# Fitting a nanobody to a basic face of FliL

A protein surface lined with arginines is awkward to bind, because burying those charges costs hydration energy that the partner must repay. Such a surface, largely helical, was the site here on the flagellar protein FliL from Azospirillum sp. TSO22-1. All structures and binding outcomes below came from computation, not measurement.

Target: MYQRATQQKRIVTMMGARGNFAALPEMELNLGGARSMDLKVTLELKPRASAEVADRYSRRIIDRLYDDIRQHEPEELLGPGSASLVKRSVARAVRTETGQDMVKDVLIEKMLVK

Starting nanobody: QVQLVQSGGGLVQAGGSLRLSCAASVRLSSLSLMGWYRQAPGKQRELVADIFDDGDTTYADSGKGRFTISRDNAKNTVYLQMNRLKPEDTAVYYCHASFDDDFDDSAWGQGTQVTVSS

Structure prediction before any mutation:
């Protein structure tokens, strides 16, 4: 746990030197009907936004994202436009929890329905 | 580039209502997201409400059920209707807009004071 957290801080710092990014913890969403989704996203932040602020709020962001996504019907999450829906939900969760307009883009690294 | 002109606000007694307006210098259809944030003394700025170009809305818990965001494309204006105001709603309110889906550009209004007396 400690070594992984330290490694993640190093990676975020390196990405900050070339761009401004904050990785969110991977999450698993129960879609109902014995289906689930693994979701891993990284925030690309606006140039003046702080990756440390995004990291500080990451648990709150994930919790709100989980609640927001679960309100959608499973077919919305499995169909066309699901990537856009997820990106909007992530950006909304960040705005709501941090109170800041800090997201430039949401990079979906994993979005796997099982 | 995008200019946001806020109007409304002021002093009101608890239980009262105010409507905030925010007029944009470009067509609202060019703006993927508009909304309001507020900042009370000694507190962090917080989202109040926003509305996407497709009408999808978000309300912060503090104003849910009392506040309504709407847009009028003909007037290039977004409104925040605030009902049953409480002293806790006292803050500077800021209009916010973004004009693309990747959230890259944004603009802020100048801020307007809302003061709710008990």

Numbering is sequential along each chain, without an antibody scheme. At the outset, the nanobody's CDR2 aspartates formed salt bridges with the target's R88, R92 and R95, while CDR3 lay against target residues including K46, D101 and K104. Each step mutated the parent sequence, meaning the best design up to then.

## Step 1: H96N

H96N ranked lower than the parent sequence. This CDR3 histidine had packed against the target's D101 and hydrogen-bonded to it. Asparagine can also donate hydrogen bonds, but may have lacked the reach or the ring surface, and the variant had no reliable binding mode.

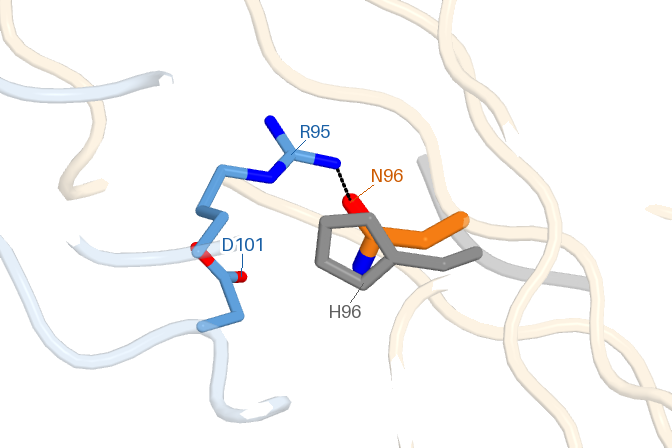
H96N near target R95 and D101, with the old side chain gray, the new one orange and target residues blue. Each close-up shows one of several predicted models, with close polar atoms joined by dashes; only those that persist from model to model count as bonds in the text.

## Step 2: T58F

With T58F, the nanobody was expected to be a weaker binder. T58 in CDR2 had rested on the target's R92 and formed a hydrogen bond with it. Phenylalanine left the placement uncertain, perhaps because its ring was too bulky for that spot.

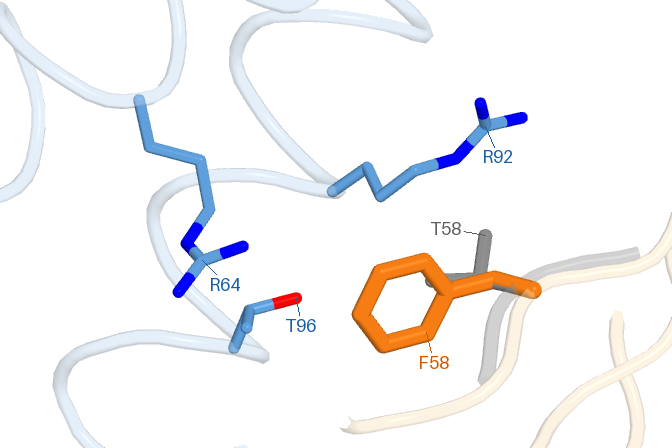
T58F laid onto the earlier pose, with target R64, R92 and T96.

## Step 3: D101E + D104Y

The pair D101E + D104Y was inferior by the score. In CDR3, the nanobody's D101 had only grazed target R88, while D104 lay against target K104. No dependable complex emerged. Losing an acid near a lysine may have hurt, but the two mutations could not be separated.

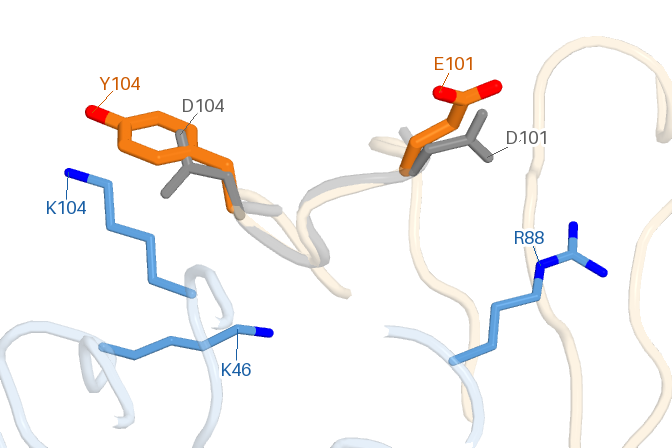
D101E + D104Y laid onto the earlier pose, with target K46, R88 and K104.

## Step 4: D54Q

D54Q ranked below the parent sequence. It replaced a CDR2 salt-bridge partner of target R88 with a longer, neutral amide, and the docking became uncertain. Polarity alone was apparently no substitute for the charge.

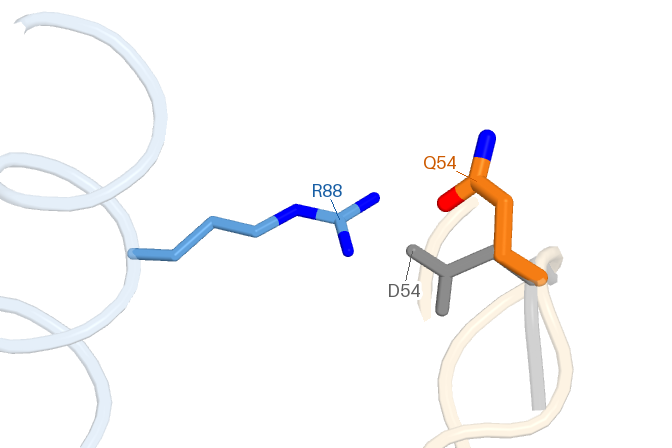
D54Q laid onto the earlier pose, with target R88.

## Step 5: D101T

By the score, D101T was inferior. The nanobody's aspartate had made only a glancing contact with target R88, which hardly explained why the threonine variant found no convincing placement. The starting design remained the parent sequence.

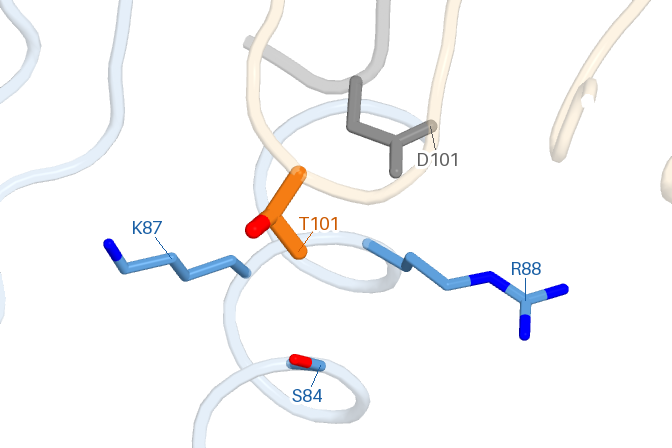
D101T in the nanobody, with target S84, K87 and R88.

## Step 6: F52Y

F52Y was expected to be a far stronger binder and became the parent sequence. Both rings packed against target R88 from CDR2, but with tyrosine present, the nearby D56 gained a salt bridge to that arginine. Tyrosine keeps the flat face that suits a guanidinium group and adds a hydroxyl, which plausibly fitted these polar surroundings better.

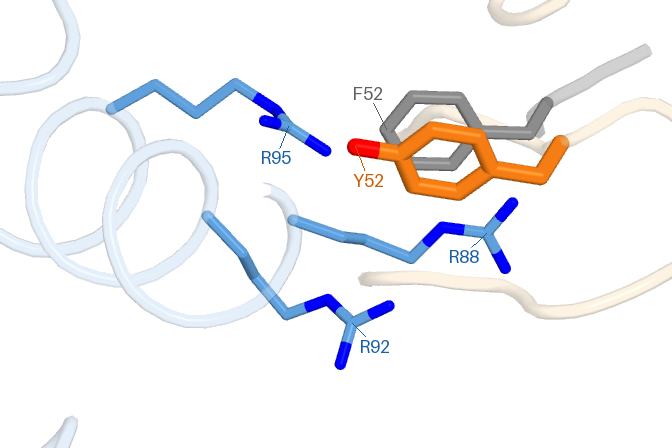
F52Y with target R88, R92 and R95.

## Step 7: D56N

D56N ranked lower. The CDR2 aspartate had bridged target R88 and R92, whereas asparagine merely brushed R92. Within the nanobody, D53 took over from D54 in pairing with R88, Y52 gained packing on R92, and T58 moved from R92 to target T96. Since the amide is nearly the same shape as the acid, the missing charge was the likely cause.

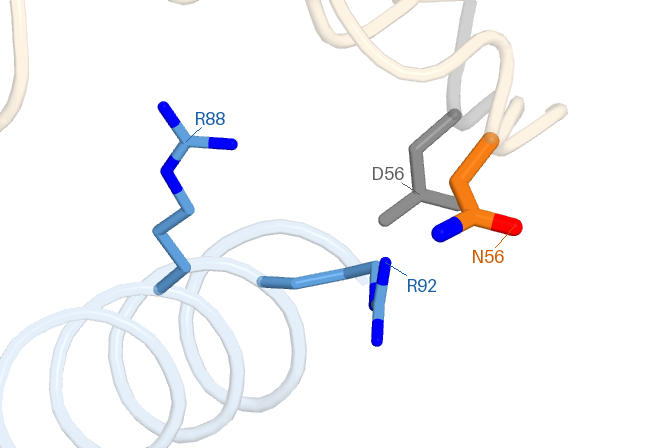
D56N with target R88 and R92.

## Step 8: D50L + D54I

D50L + D54I was far inferior by the score. These CDR2 aspartates had paired with target R95 and R88, respectively, and without them no credible complex was predicted. Hydrocarbon side chains cannot compensate an arginine's charge, though each mutation's share of the loss was unknown.

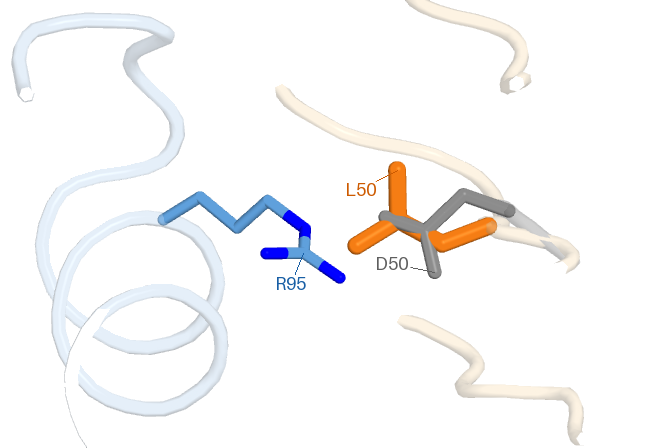
The D50L mutation laid onto the earlier pose, with target R95.

## Step 9: D54P

The D54P variant ranked far lower. Proline kept no consistent contact with the target, and the damage spread beyond the lost bridge to R88. The nanobody's D56 also released R88, D50 switched from target R95 to R92, and T58 stopped packing on R92. New contacts from L33 and D56 to R92 did not compensate. Besides removing a charge, proline may have distorted the loop.

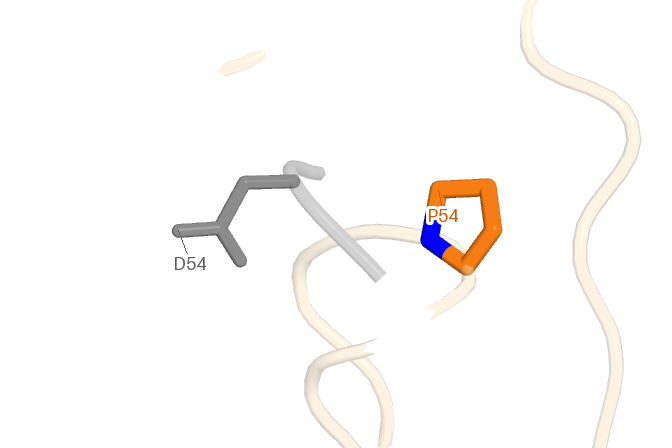
D54P, with the old binder laid onto the new pose and no target residue close enough to draw.

## Step 10: D54L + D101E

A much weaker binder was expected from D54L + D101E, which could not be placed reliably. The nanobody's D101 had no persistent target contact in this parent sequence, so suspicion fell on the lost bridge between D54 and target R88, although the pair did not isolate it.

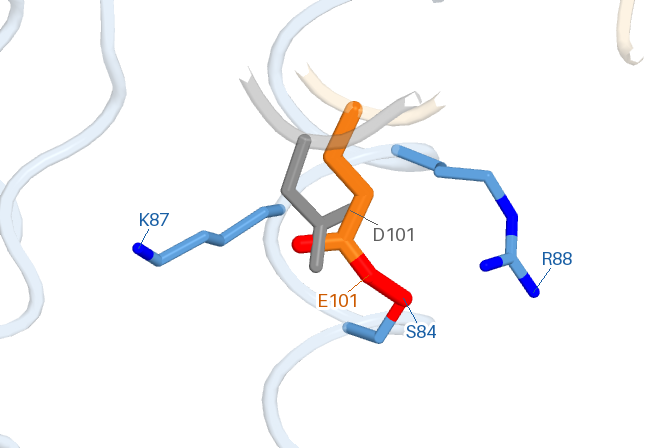
The nanobody's D101E mutation, with target S84, K87 and R88.

## Step 11: D54T + D56Y

D54T + D56Y ranked far below the parent sequence. Together they removed both CDR2 salt bridges to target R88 and one to R92, and the binding mode became uncertain. Two hydroxyls were probably poor replacements for two carboxylates.

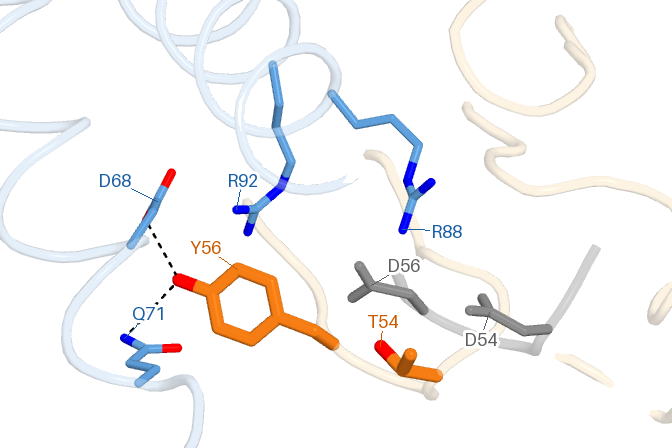
D54T + D56Y with target D68, Q71, R88 and R92.

## Step 12: D54W + D101W

By the score, D54W + D101W was greatly inferior. Tryptophans replaced a partner of target R88 and a CDR3 residue without lasting contacts, leaving no trustworthy pose. An indole can stack on arginine, but the lost charge, the added bulk or both apparently outweighed that possibility.

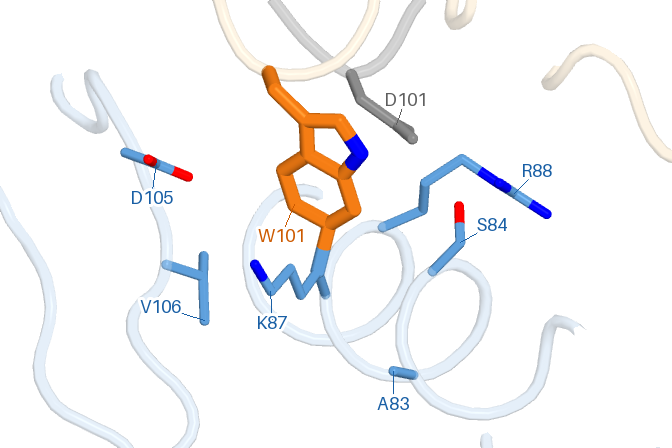
The nanobody's D101W mutation, with target residues including S84, K87, R88 and D105.

## Step 13: D101T

On the parent sequence carrying Y52, D101T ranked higher and was kept. Neither side chain held a steady target contact, but elsewhere in CDR3, D102 gained a backbone hydrogen bond with target K104 and D104 packed against target K46. The effect was presumably indirect, through the loop's shape. The same mutation had ranked lower in step 5, so its value depended on the background.

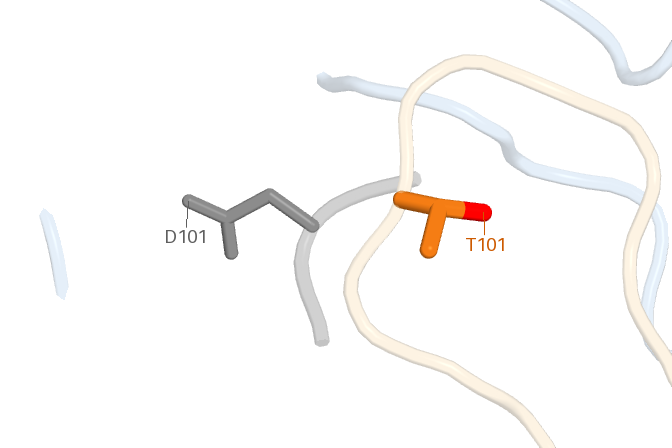
D101T, with the old binder laid onto the new pose and no target residue near enough to show.

## Step 14: L33Y

L33Y was expected to be a far weaker binder. Tyrosine at this CDR1 position still packed on target R95, as leucine had, but the nanobody shifted. In its framework, Q44 lost a hydrogen bond to target Y57, L47 moved from target T96 to G99, and Y37 moved from G99 to target D101. The larger ring may have forced a poorer seating.

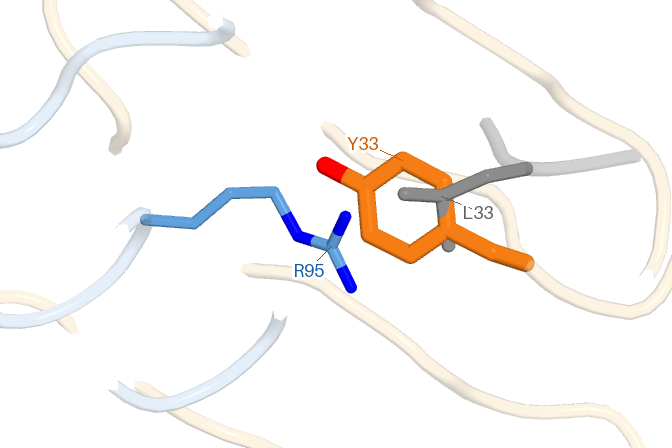
L33Y with target R95.

## Step 15: T58G + S106D

T58G + S106D was superior by the score, and both mutations were carried forward. In CDR3, S106 had scarcely reached target K46 and D101; aspartate formed a salt bridge with K46, despite lying near the like charge of D101. In CDR2, glycine gave up threonine's hydrogen bond and most of its packing with target R92, whose salt bridge passed from the nanobody's D56 to D50. H96 also lost its hydrogen bond to target D101. The new charge pair, extra room around R92, or both could explain the gain.

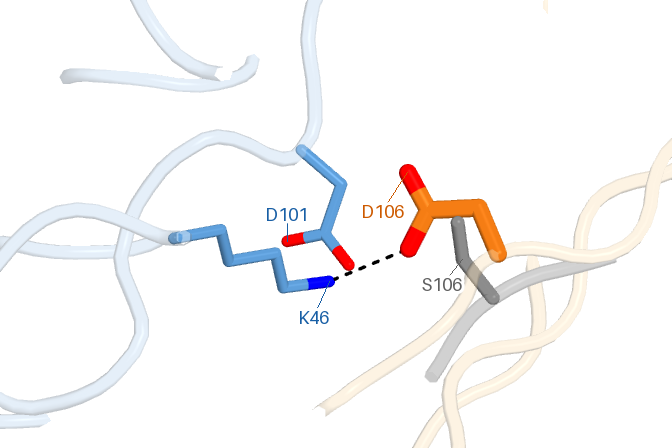
The S106D mutation with target K46 and D101.

## Step 16: H96Y

H96Y ranked lower. Tyrosine retained histidine's packing on target D101 and added hydrogen bonds to it and to target K46, so the contacts did not explain the decline. Histidine had now outranked both a smaller and a larger replacement.

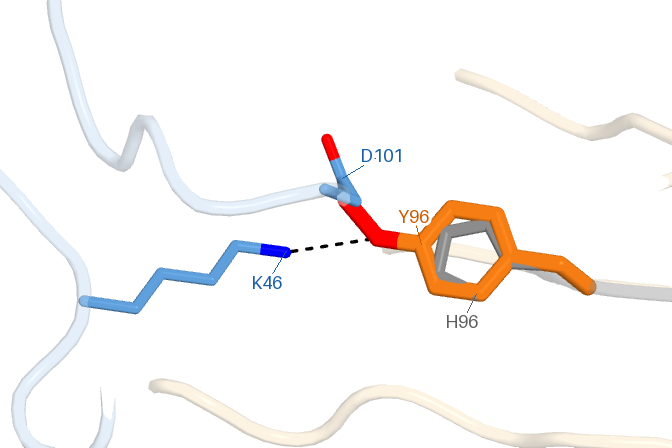
H96Y with target K46 and D101, the old binder laid onto the new pose.

## Step 17: F103Y

F103Y ranked about level with the parent sequence and was not adopted. Although F103 had touched the target in the starting design, neither ring now did so consistently, leaving the added CDR3 hydroxyl with no evident role.

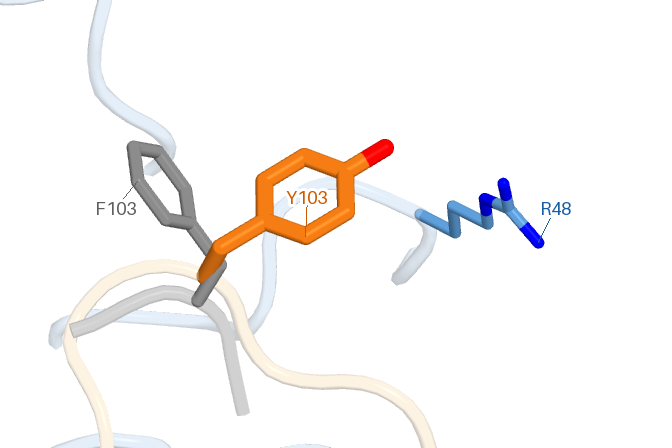
F103Y with target R48.

## Step 18: T101D

The reversion T101D was essentially equivalent by the score, so threonine stayed. Neither residue made a lasting target contact, and the advantage seen in step 13 was no longer apparent in this background.

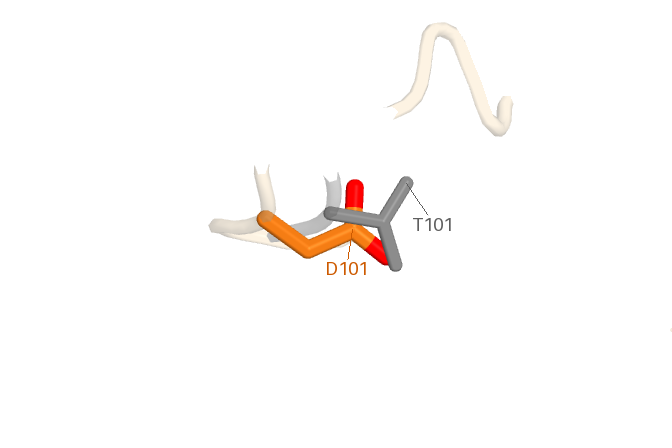
T101D in the nanobody, with no target residue close enough to draw.

## The resulting design

The best design came from step 15 and carried F52Y + T58G + D101T + S106D. It ranked far higher than the start, although its predicted interface was only moderately confident.

Final nanobody: QVQLVQSGGGLVQAGGSLRLSCAASVRLSSLSLMGWYRQAPGKQRELVADIYDDGDTGYADSGKGRFTISRDNAKNTVYLQMNRLKPEDTAVYYCHASFDTDFDDDAWGQGTQVTVSS

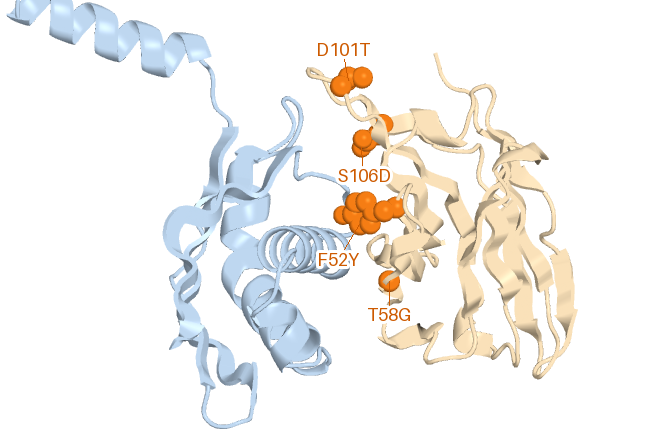
The final complex, with FliL pale blue, the nanobody pale orange and side chains that differ from the start as orange spheres.

## What this target wants

Above all, the predictions favored carboxylates facing the target's arginines: nanobody D54 and D56 at R88, and D50 at R92 and R95. They also favored tyrosine at position 52, which in the final model packed on R88 and hydrogen-bonded to R95. Leucine was preferred to tyrosine at 33, and histidine suited 96, against target D101. Glycine at 58 and an aspartate at 106, paired with target K46, were favored as a combination.

The framework contributed too, with Y37, Q44, R45 and L47 meeting the target from R95 to G99, and D61 pairing with target R64. These positions went untested.

The predictions argued against neutralizing D54 or D56 and against large rings at 33, 58 or 96. Position 101 of the nanobody had no consistent preference, so a mutation there needs judging in its own background.